# Editing a nanobody against a YrhA family protein

The starting design is a nanobody that rests all three binding loops on its target, a YrhA family protein from Archangiaceae. Every structure and outcome here is computed rather than measured.

Target: MTIMSSISGADAYKPFLEQIAVSARKYGEGLQSPCEPESVADLQLRAREQLGAELPPGYAEFLSLHNGLDWDGLVIYSCTTVPIVGHEDRFIEGFVESNLGYRDNDRMKRFLVLGDSDMYLYVYEAQAREFSVIDRVSLDRHEVFATFEEMLAAALRTRVE

Starting nanobody: QVQLQESGGGLVQAGGSLRLSCAASGGNFITYIFGWFRQAPGKEREFVAASFSSDGGTYYADSVRGRFTISRDNAKNTVYLEMNSLKPEDTAVYYCAARSLAAGRNRRISDMNFWGQGTQVTVSS

This is the structural model for those sequences.
């Protein structure tokens, strides 16, 4: 019997999200609800119209599971700016809205920003088809990934427990 | 930098309705969260309502939920607060507020960067 040893797609990050959900529930919190399919479709149209870009590969699948994430300093942007489950006085920024703001800096126009943490931005570069963790001030690359799923899993691994 | 100007305040009898307007200028309207806050004499300014995006969610203080509605008109760069079933305790100066989504690390609706000058709402018995 051949055992699958590789993890691909959303399965790369789902186990970490499951651990986070358990931890959050202890404090009356929860992961964000899925985006509705119509909301993801609208996001794709807005990204094309306002950013001139397609959604980064793998990002729509994540949104279909959770409309953004805010956990232990890591933020992944949502379909639209939305309140946080369990703490509705806080919010997660929408993907398009955030990127319009980042692009006030011309150096940021080559990126699609998927999220942020205290020191880093989590970005996609469409021409290179490459995901990266970059320093939010210098824009120097800290780490590079082939997929969104790998980048997210790496970011979550240090934030469980 | 966004600049905010409220209008539509006034005197109204209990049970009545008012619509406040907040004209926004000097920024990219769709990249802001907008909110309404109010301050009664001798009290702390308190949150009333927030609009997180043009297509998205809203959030209301418990004291106004079901009676007040926040909305936006992107074409006019204007935010509204529709106030119905007004009570004397709704009497306050109402402030429009905004924050940029790229403004940083604090993601609480109470931490607004830009404020209007306020408009008085007075609800009489």
């Amino acid at each position: 019997m051949t055992i699958m040893s590789s993890i691909s797609g959303a399965d790369a990050y789902k186990p970490f999200l499951e651990q986070i959900a358990v931890s959050a529930r202890k404090y009356g919190e929860g992961l964000q609800s899925p985006c509705e399919p119509e909301s993801v479709a609208d996001l794709q149209l807005r990204a094309r119209e306002q950013l001139g870009a397609e959604l980064p590969p793998g990002y729509a699948e994540f949104l279909s599971l959770h409309n953004g994430l805010d956990w232990d300093g890591l933020v992944i942007y949502s379909c639209t700016t939305v309140p946080i489950v369990g703490h509705e006085d806080r919010f997660i920024e929408g993907f398009v809205e955030s990127n319009l703001g980042y692009r006030d800096n011309d150096r940021m126009k080559r990126f699609l920003v998927l999220g942020d943490s205290d020191m880093y931005l989590y970005v996609y570069e469409a021409q290179a088809r490459e995901f990266s963790v970059i320093d939010r001030v210098s824009l120097d690359r800290h780490e590079v990934f082939a997929t969104f799923e790998e980048m997210l899993a790496a970011a979550l691994r240090t934030r469980v427990e | 930098q966004v600049q905010l100007q409220e209008s539509g305040g006034g005197l109204v009898q209990a049970g009545g309705s008012l619509r406040l307007s907040c004209a926004a200028s000097g920024g990219n309207f769709i990249t802001y969260i907008f909110g309404w806050f109010r301050q009664a004499p001798g009290k702390e300014r308190e949150f009333v309502a927030a609009s997180f995006s043009s297509d998205g969610g809203t959030y209301y203080a418990d004291s106004v939920r079901g009676r007040f509605t926040i909305s936006r008109d992107n074409a006019k760069n204007t935010v509204y607060l529709e106030m119905n079933s007004l009570k004397p305790e709704d009497t306050a100066v109402y402030y429009c507020a905004a924050r940029s989504l790229a403004a940083g690390r604090n993601r609480r609706i109470s931490d607004m960067n830009f404020w209007g000058q306020g408009t008085q709402v007075t609800v009489s018995s």

Residues are numbered sequentially along each chain, not by an antibody scheme. In CDR1, I30 and T31 lean on target L100. Binder I33, F52, R99, L101 and R107 gather around target F91, while CDR3 arginines form salt bridges with the target's D89, E93, D116 and D118. Each variant is made from, and compared with, the working design, meaning the best so far.

## CDR3 and the rim of the interface

What does A102G + I109V do? Predicted affinity rises sharply, and this becomes the working design. Binder A102 rested on target G101, whereas the glycine hydrogen-bonds through its backbone to target E93. V109 keeps the isoleucine's backbone hydrogen bond with target D89. Glycine's flexibility may help the loop settle, but neither edit can be credited alone.

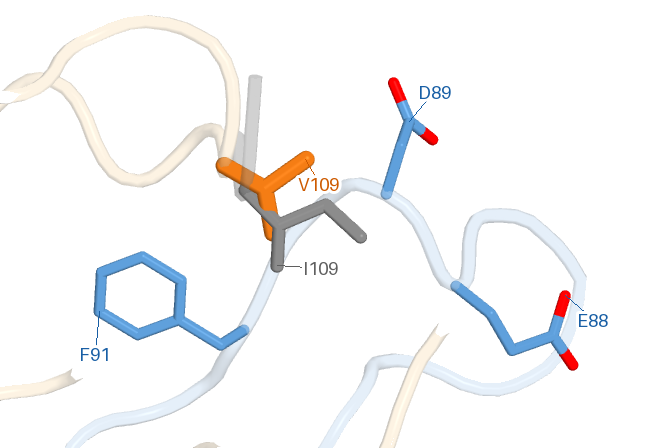
I109V beside target E88, D89 and F91, with the old side chain gray, the new one orange and target residues blue. Here and below, any dashes link polar atoms that lie close in one sampled model; the discussion ignores those that don't recur across predictions.

How does I30R + V109I fare? It is strongly disfavored by the calculation. Binder I30 made a hydrophobic contact with target L100, but arginine finds no lasting partner. Position 109 still holds target D89, while binder R107 loses its salt bridge to target E93. Either edit could be responsible.

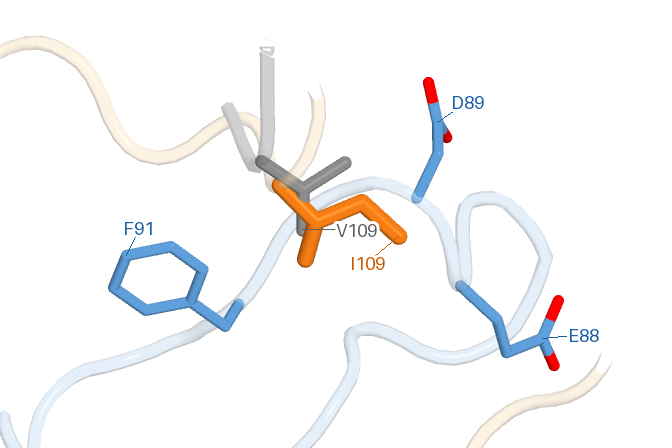
V109I beside target E88, D89 and F91.

What about D55S in CDR2? Predicted affinity is about the same, so the edit is not kept. The aspartate sat near the like-charged target D42, and serine only grazes target T80. Any relief from repulsion may be offset by binder R105 losing its bonds to target D118.

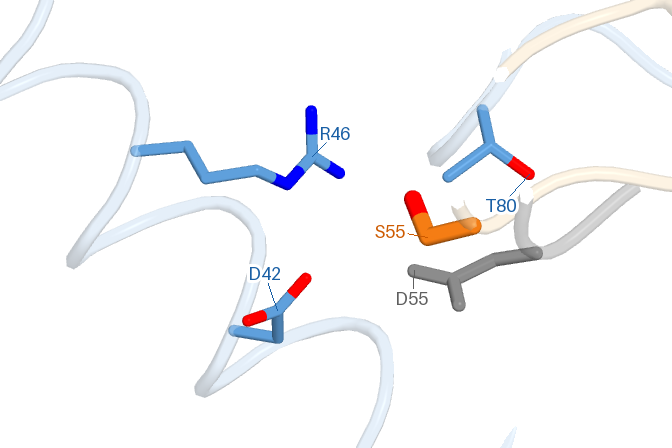
D55S near target D42, R46 and T80.

## The CDR3 arginines and their surroundings

What happens with R107A? The modelled interface deteriorates badly. The arginine lay against target F91, hydrogen-bonded to its backbone and formed salt bridges with target E93 and D116. Alanine keeps only the packing against F91, suggesting that the long, charged side chain anchors this loop.

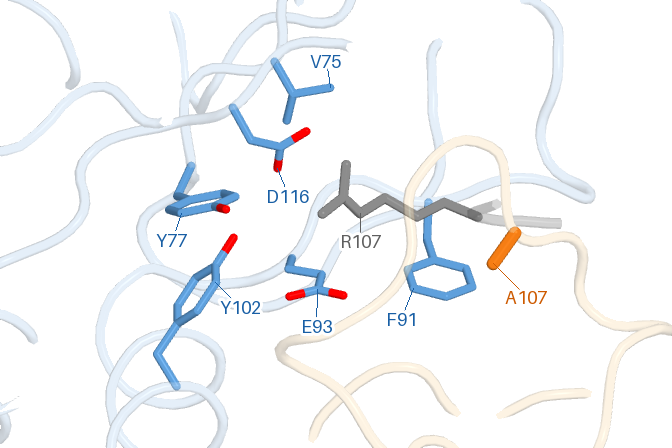
R107A among target V75, F91, E93 and D116.

And R107I, with a larger hydrophobic side chain? It is far inferior by the score. The variant cannot be placed on the target reliably, so its contacts are unknown. Like alanine, isoleucine has no charge to offer the target's acids, which plausibly explains both results.

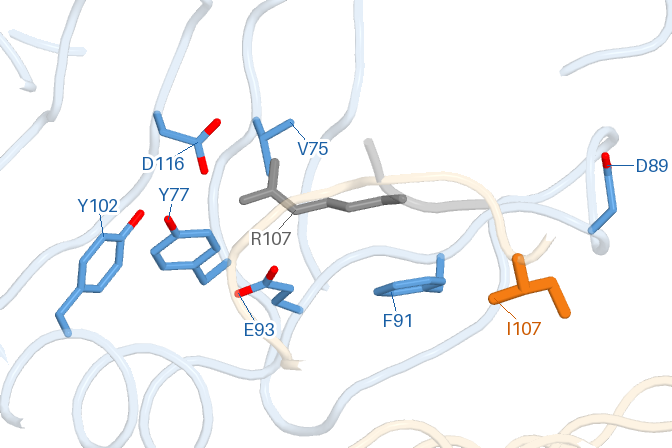
R107I laid onto the working design's pose, with target F91, E93 and D116.

Where does L101I + R105P lead? The variant is predicted to bind more weakly. Binder position 101 trades target F91 for T81. Proline gives up the arginine's bonds to target D118, and binder G102 loses its hydrogen bond to target E93. Proline may constrain the loop, though the edits' effects cannot be separated.

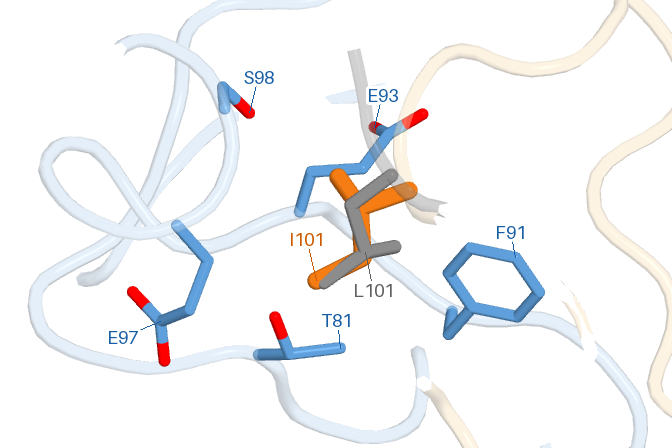
L101I near target T81, F91, E93 and E97.

What comes of D55Q + R105Q? The calculation has no real preference, and the working design stands. Binder Q55 touches target R46 and T80. Binder Q105 gives up the salt bridge to target D118, but hydrogen-bonds to the target backbone at S117 and D118 and no longer brings positive charge near target R136. These changes may balance.

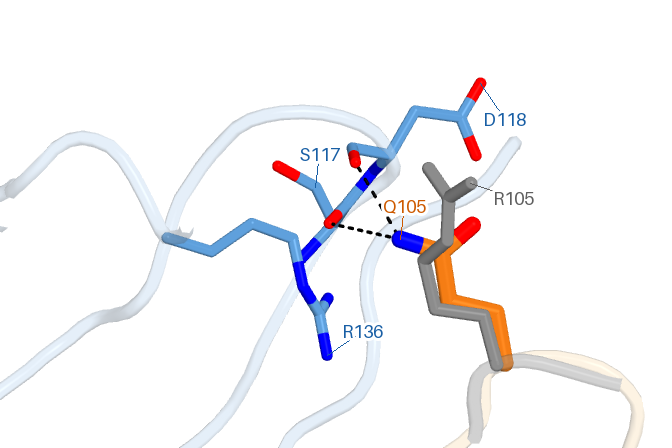
R105Q beside target S117, D118 and R136.

## Around target F91

How does S53K + R99L compare? Predicted affinity falls steeply. Both new residues gain contact: lysine hydrogen-bonds to target T80, and leucine packs against target F91, where their predecessors only brushed the surface. Binder I30, however, leaves target L100. The long lysine might shift the binder, but the contacts do not clearly explain so large a drop.

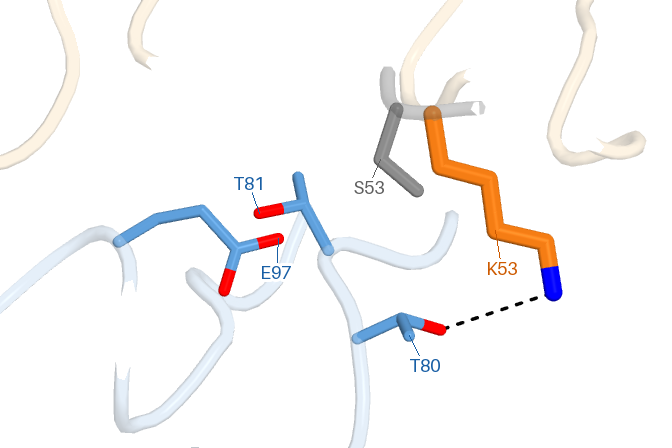
S53K near target T80, T81 and E97.

What does R99I do alone? The modelled interface improves, and the edit joins the working design. Isoleucine sits against target F91, which the arginine hardly reached, while binder T31 and I33 gain contact with target G101 and T81, respectively. A compact hydrophobic side chain probably suits the aromatic ring. Leucine reached it too, so the previous loss could reflect either S53K or leucine's different shape.

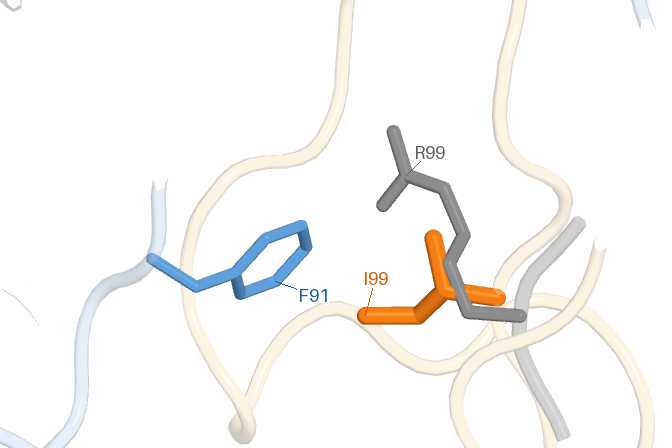
R99I beside target F91.

Does R108Q change anything? Predicted affinity holds level, and R108 stays. Both side chains lie against target R90. Glutamine removes the pairing of like charges, which apparently costs little here.

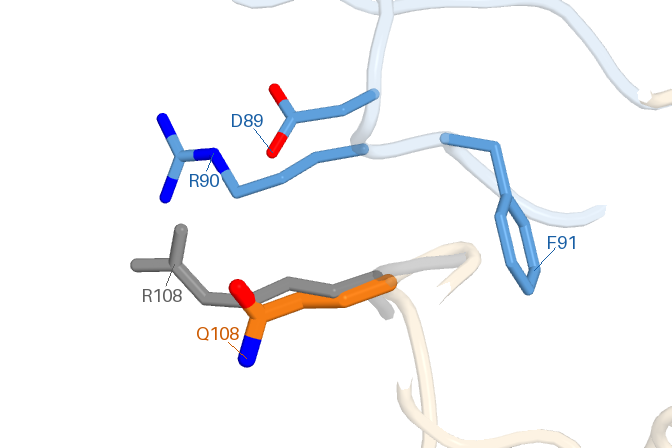
R108Q near target D89, R90 and F91.

What about an aromatic ring, through V109Y? The variant is predicted to bind much more weakly. Tyrosine preserves valine's packing and backbone hydrogen bond with target D89, but binder Y59 loses contact with that residue and binder I99 parts from target F91. The bulky ring may displace its neighbors.

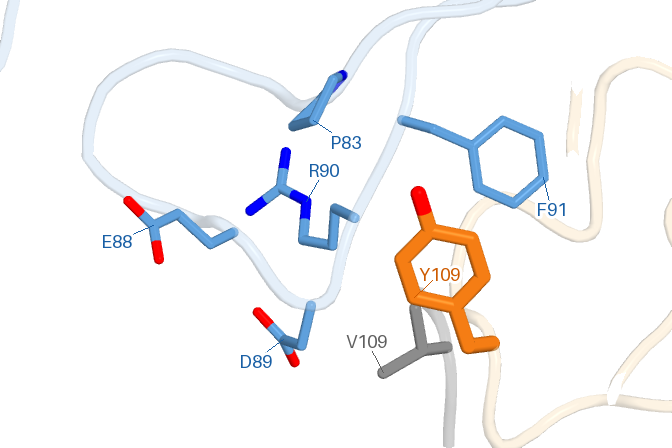
V109Y among target P83, E88, D89, R90 and F91.

How does I33V in CDR1 turn out? It is favored by the calculation and carried forward. Valine, one carbon smaller, stays on target F91 but lets go of T81, and binder T31 loses target G101. These losses do not explain the gain, although a smaller residue may let nearby loops settle.

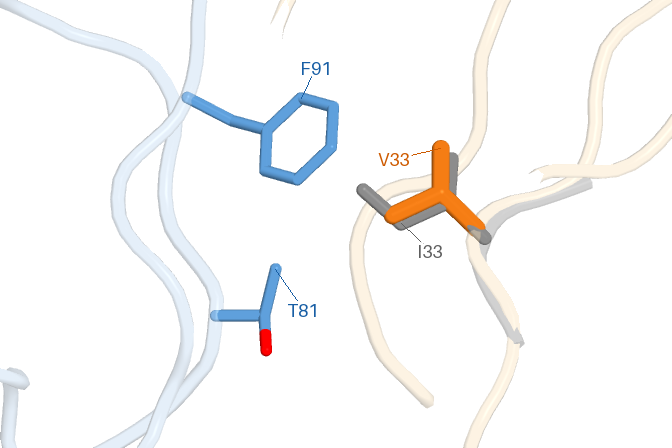
I33V beside target T81 and F91.

## CDR2 and the flanks of CDR3

What follows from S53T + G102R? The modelled interface deteriorates markedly. In the current working design, binder S53 hydrogen-bonds to the backbone of target T81, and the backbone of binder G102 bonds to target E93 and Y102. Those bonds disappear. Threonine instead touches target T80 and T81, while arginine rests on target G101 and forms a salt bridge with target D104. The new contacts seem a poor exchange, though neither edit is tested alone.

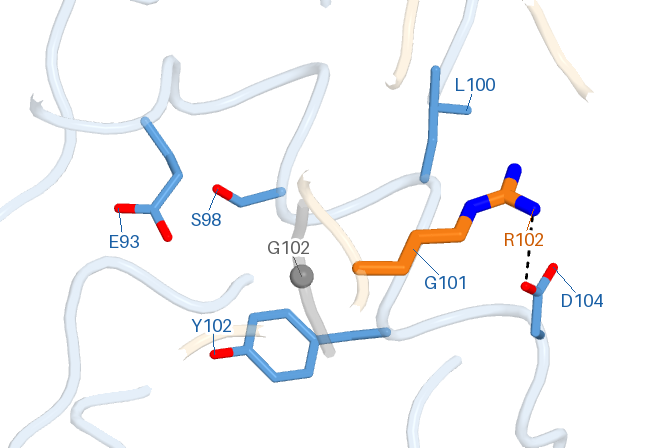
G102R near target E93, G101, Y102 and D104.

What is the effect of D55Y? The score is essentially unchanged, so D55 remains. Tyrosine lies against target R46 and T80, where aspartate only skimmed T80. As with serine and glutamine, the result suggests that this position contributes little.

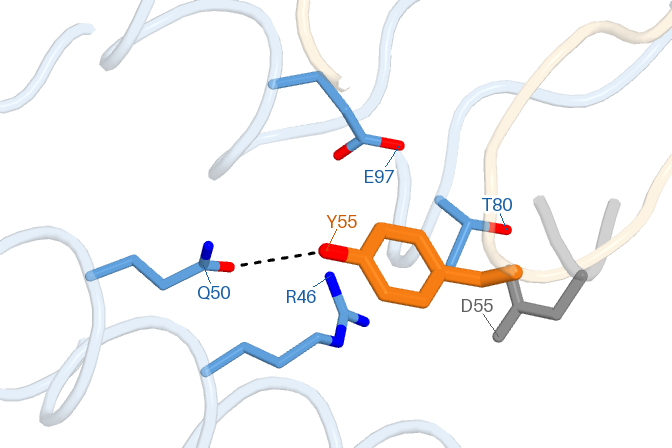
D55Y near target R46, Q50 and T80.

And F52Y + G104T? Predicted affinity is much the same, and neither edit is kept. Tyrosine retains phenylalanine's contacts with target T81, P83 and F91 and adds a hydrogen bond to the backbone of target E88. Binder position 104 stays at the fringe, and binder L101 loses target T81. The new bond may merely replace one with water.

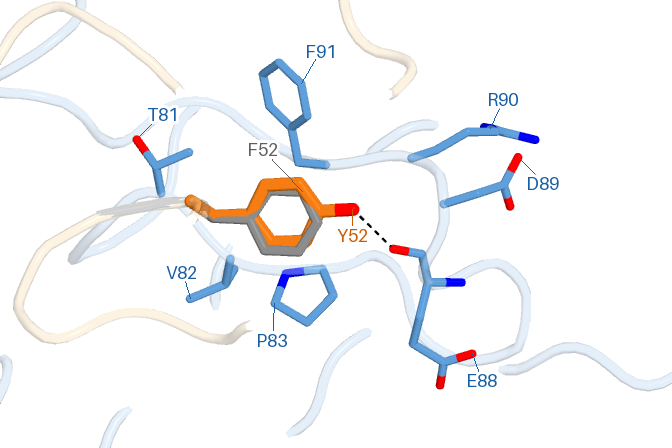
F52Y among target T81, P83, E88 and F91.

How does V109Y behave now that V33 is in place? It is inferior by the score. This time tyrosine keeps target D89, adds packing against target R90 and F91, and hydrogen-bonds to the backbone of target E88. Yet binder G102 loses its bond to target Y102, and binder R105 its bonds to target G73 and D116. In both settings, the ring appears to disturb contacts elsewhere.

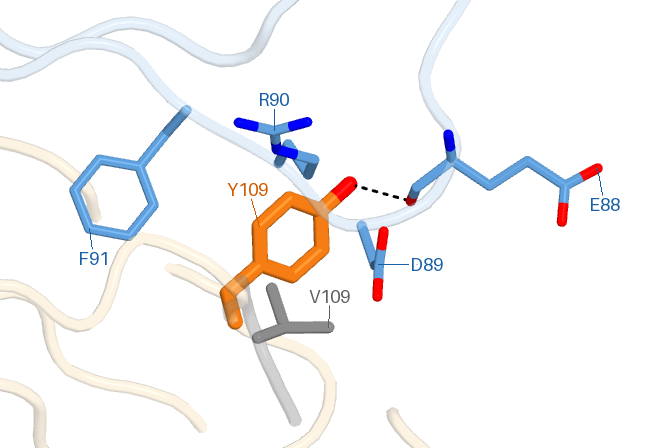
V109Y beside target E88, D89, R90 and F91.

What does G57N bring? The modelled interface is about as good as before, and the edit is left out. Glycine scarcely met the target, whereas asparagine hydrogen-bonds to target T80 and the T81 backbone and touches V82 and P83. Binder S53 loses its own bond to T81, so one contact may simply replace another.

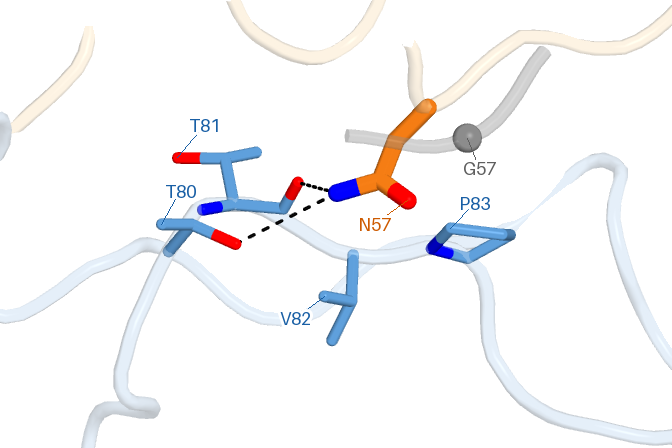
G57N near target T80, T81, V82 and P83.

## The whole interface

The best design carries I33V + R99I + A102G + I109V. It is far superior to the start by the score, and its interface is modelled with confidence.

Final nanobody: QVQLQESGGGLVQAGGSLRLSCAASGGNFITYVFGWFRQAPGKEREFVAASFSSDGGTYYADSVRGRFTISRDNAKNTVYLEMNSLKPEDTAVYYCAAISLGAGRNRRVSDMNFWGQGTQVTVSS

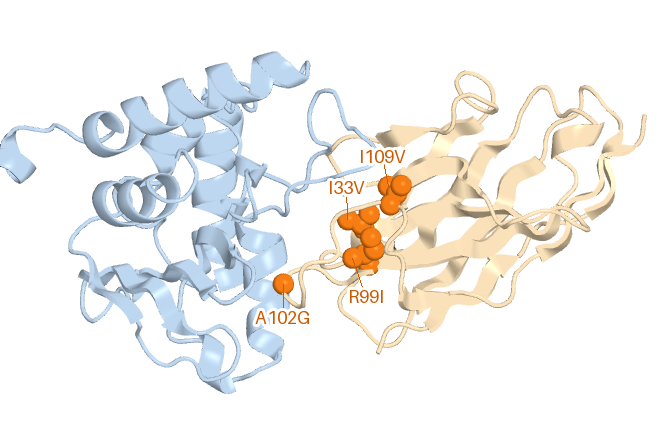
The final complex, with the target pale blue, the binder pale orange and side chains that differ from the start as orange spheres.

The predictions favor a binder that surrounds target F91 with hydrophobic side chains: compact ones at 33 and 99, alongside an aromatic ring at 52 and leucine at 101. They strongly favor arginine at binder position 107, where it both lies against F91 and reaches target E93 and D116.

Paired edits give less certain support for binder I30 against target L100, and for small residues where hydrogen bonds involve the backbone: binder S53, G102 and V109. Binder positions 55, 57 and 108 tolerate the replacements tried, as does 105 with glutamine, but new contacts or less charge repulsion there bring no predicted gain.

The calculation argues against alanine or isoleucine at 107 and tyrosine at 109, and more tentatively against arginine at 30, larger residues at 53 or 102, and proline at 105. Overall, it favors side chains that fit around target F91 while leaving the neighboring hydrogen bonds and salt bridges in place.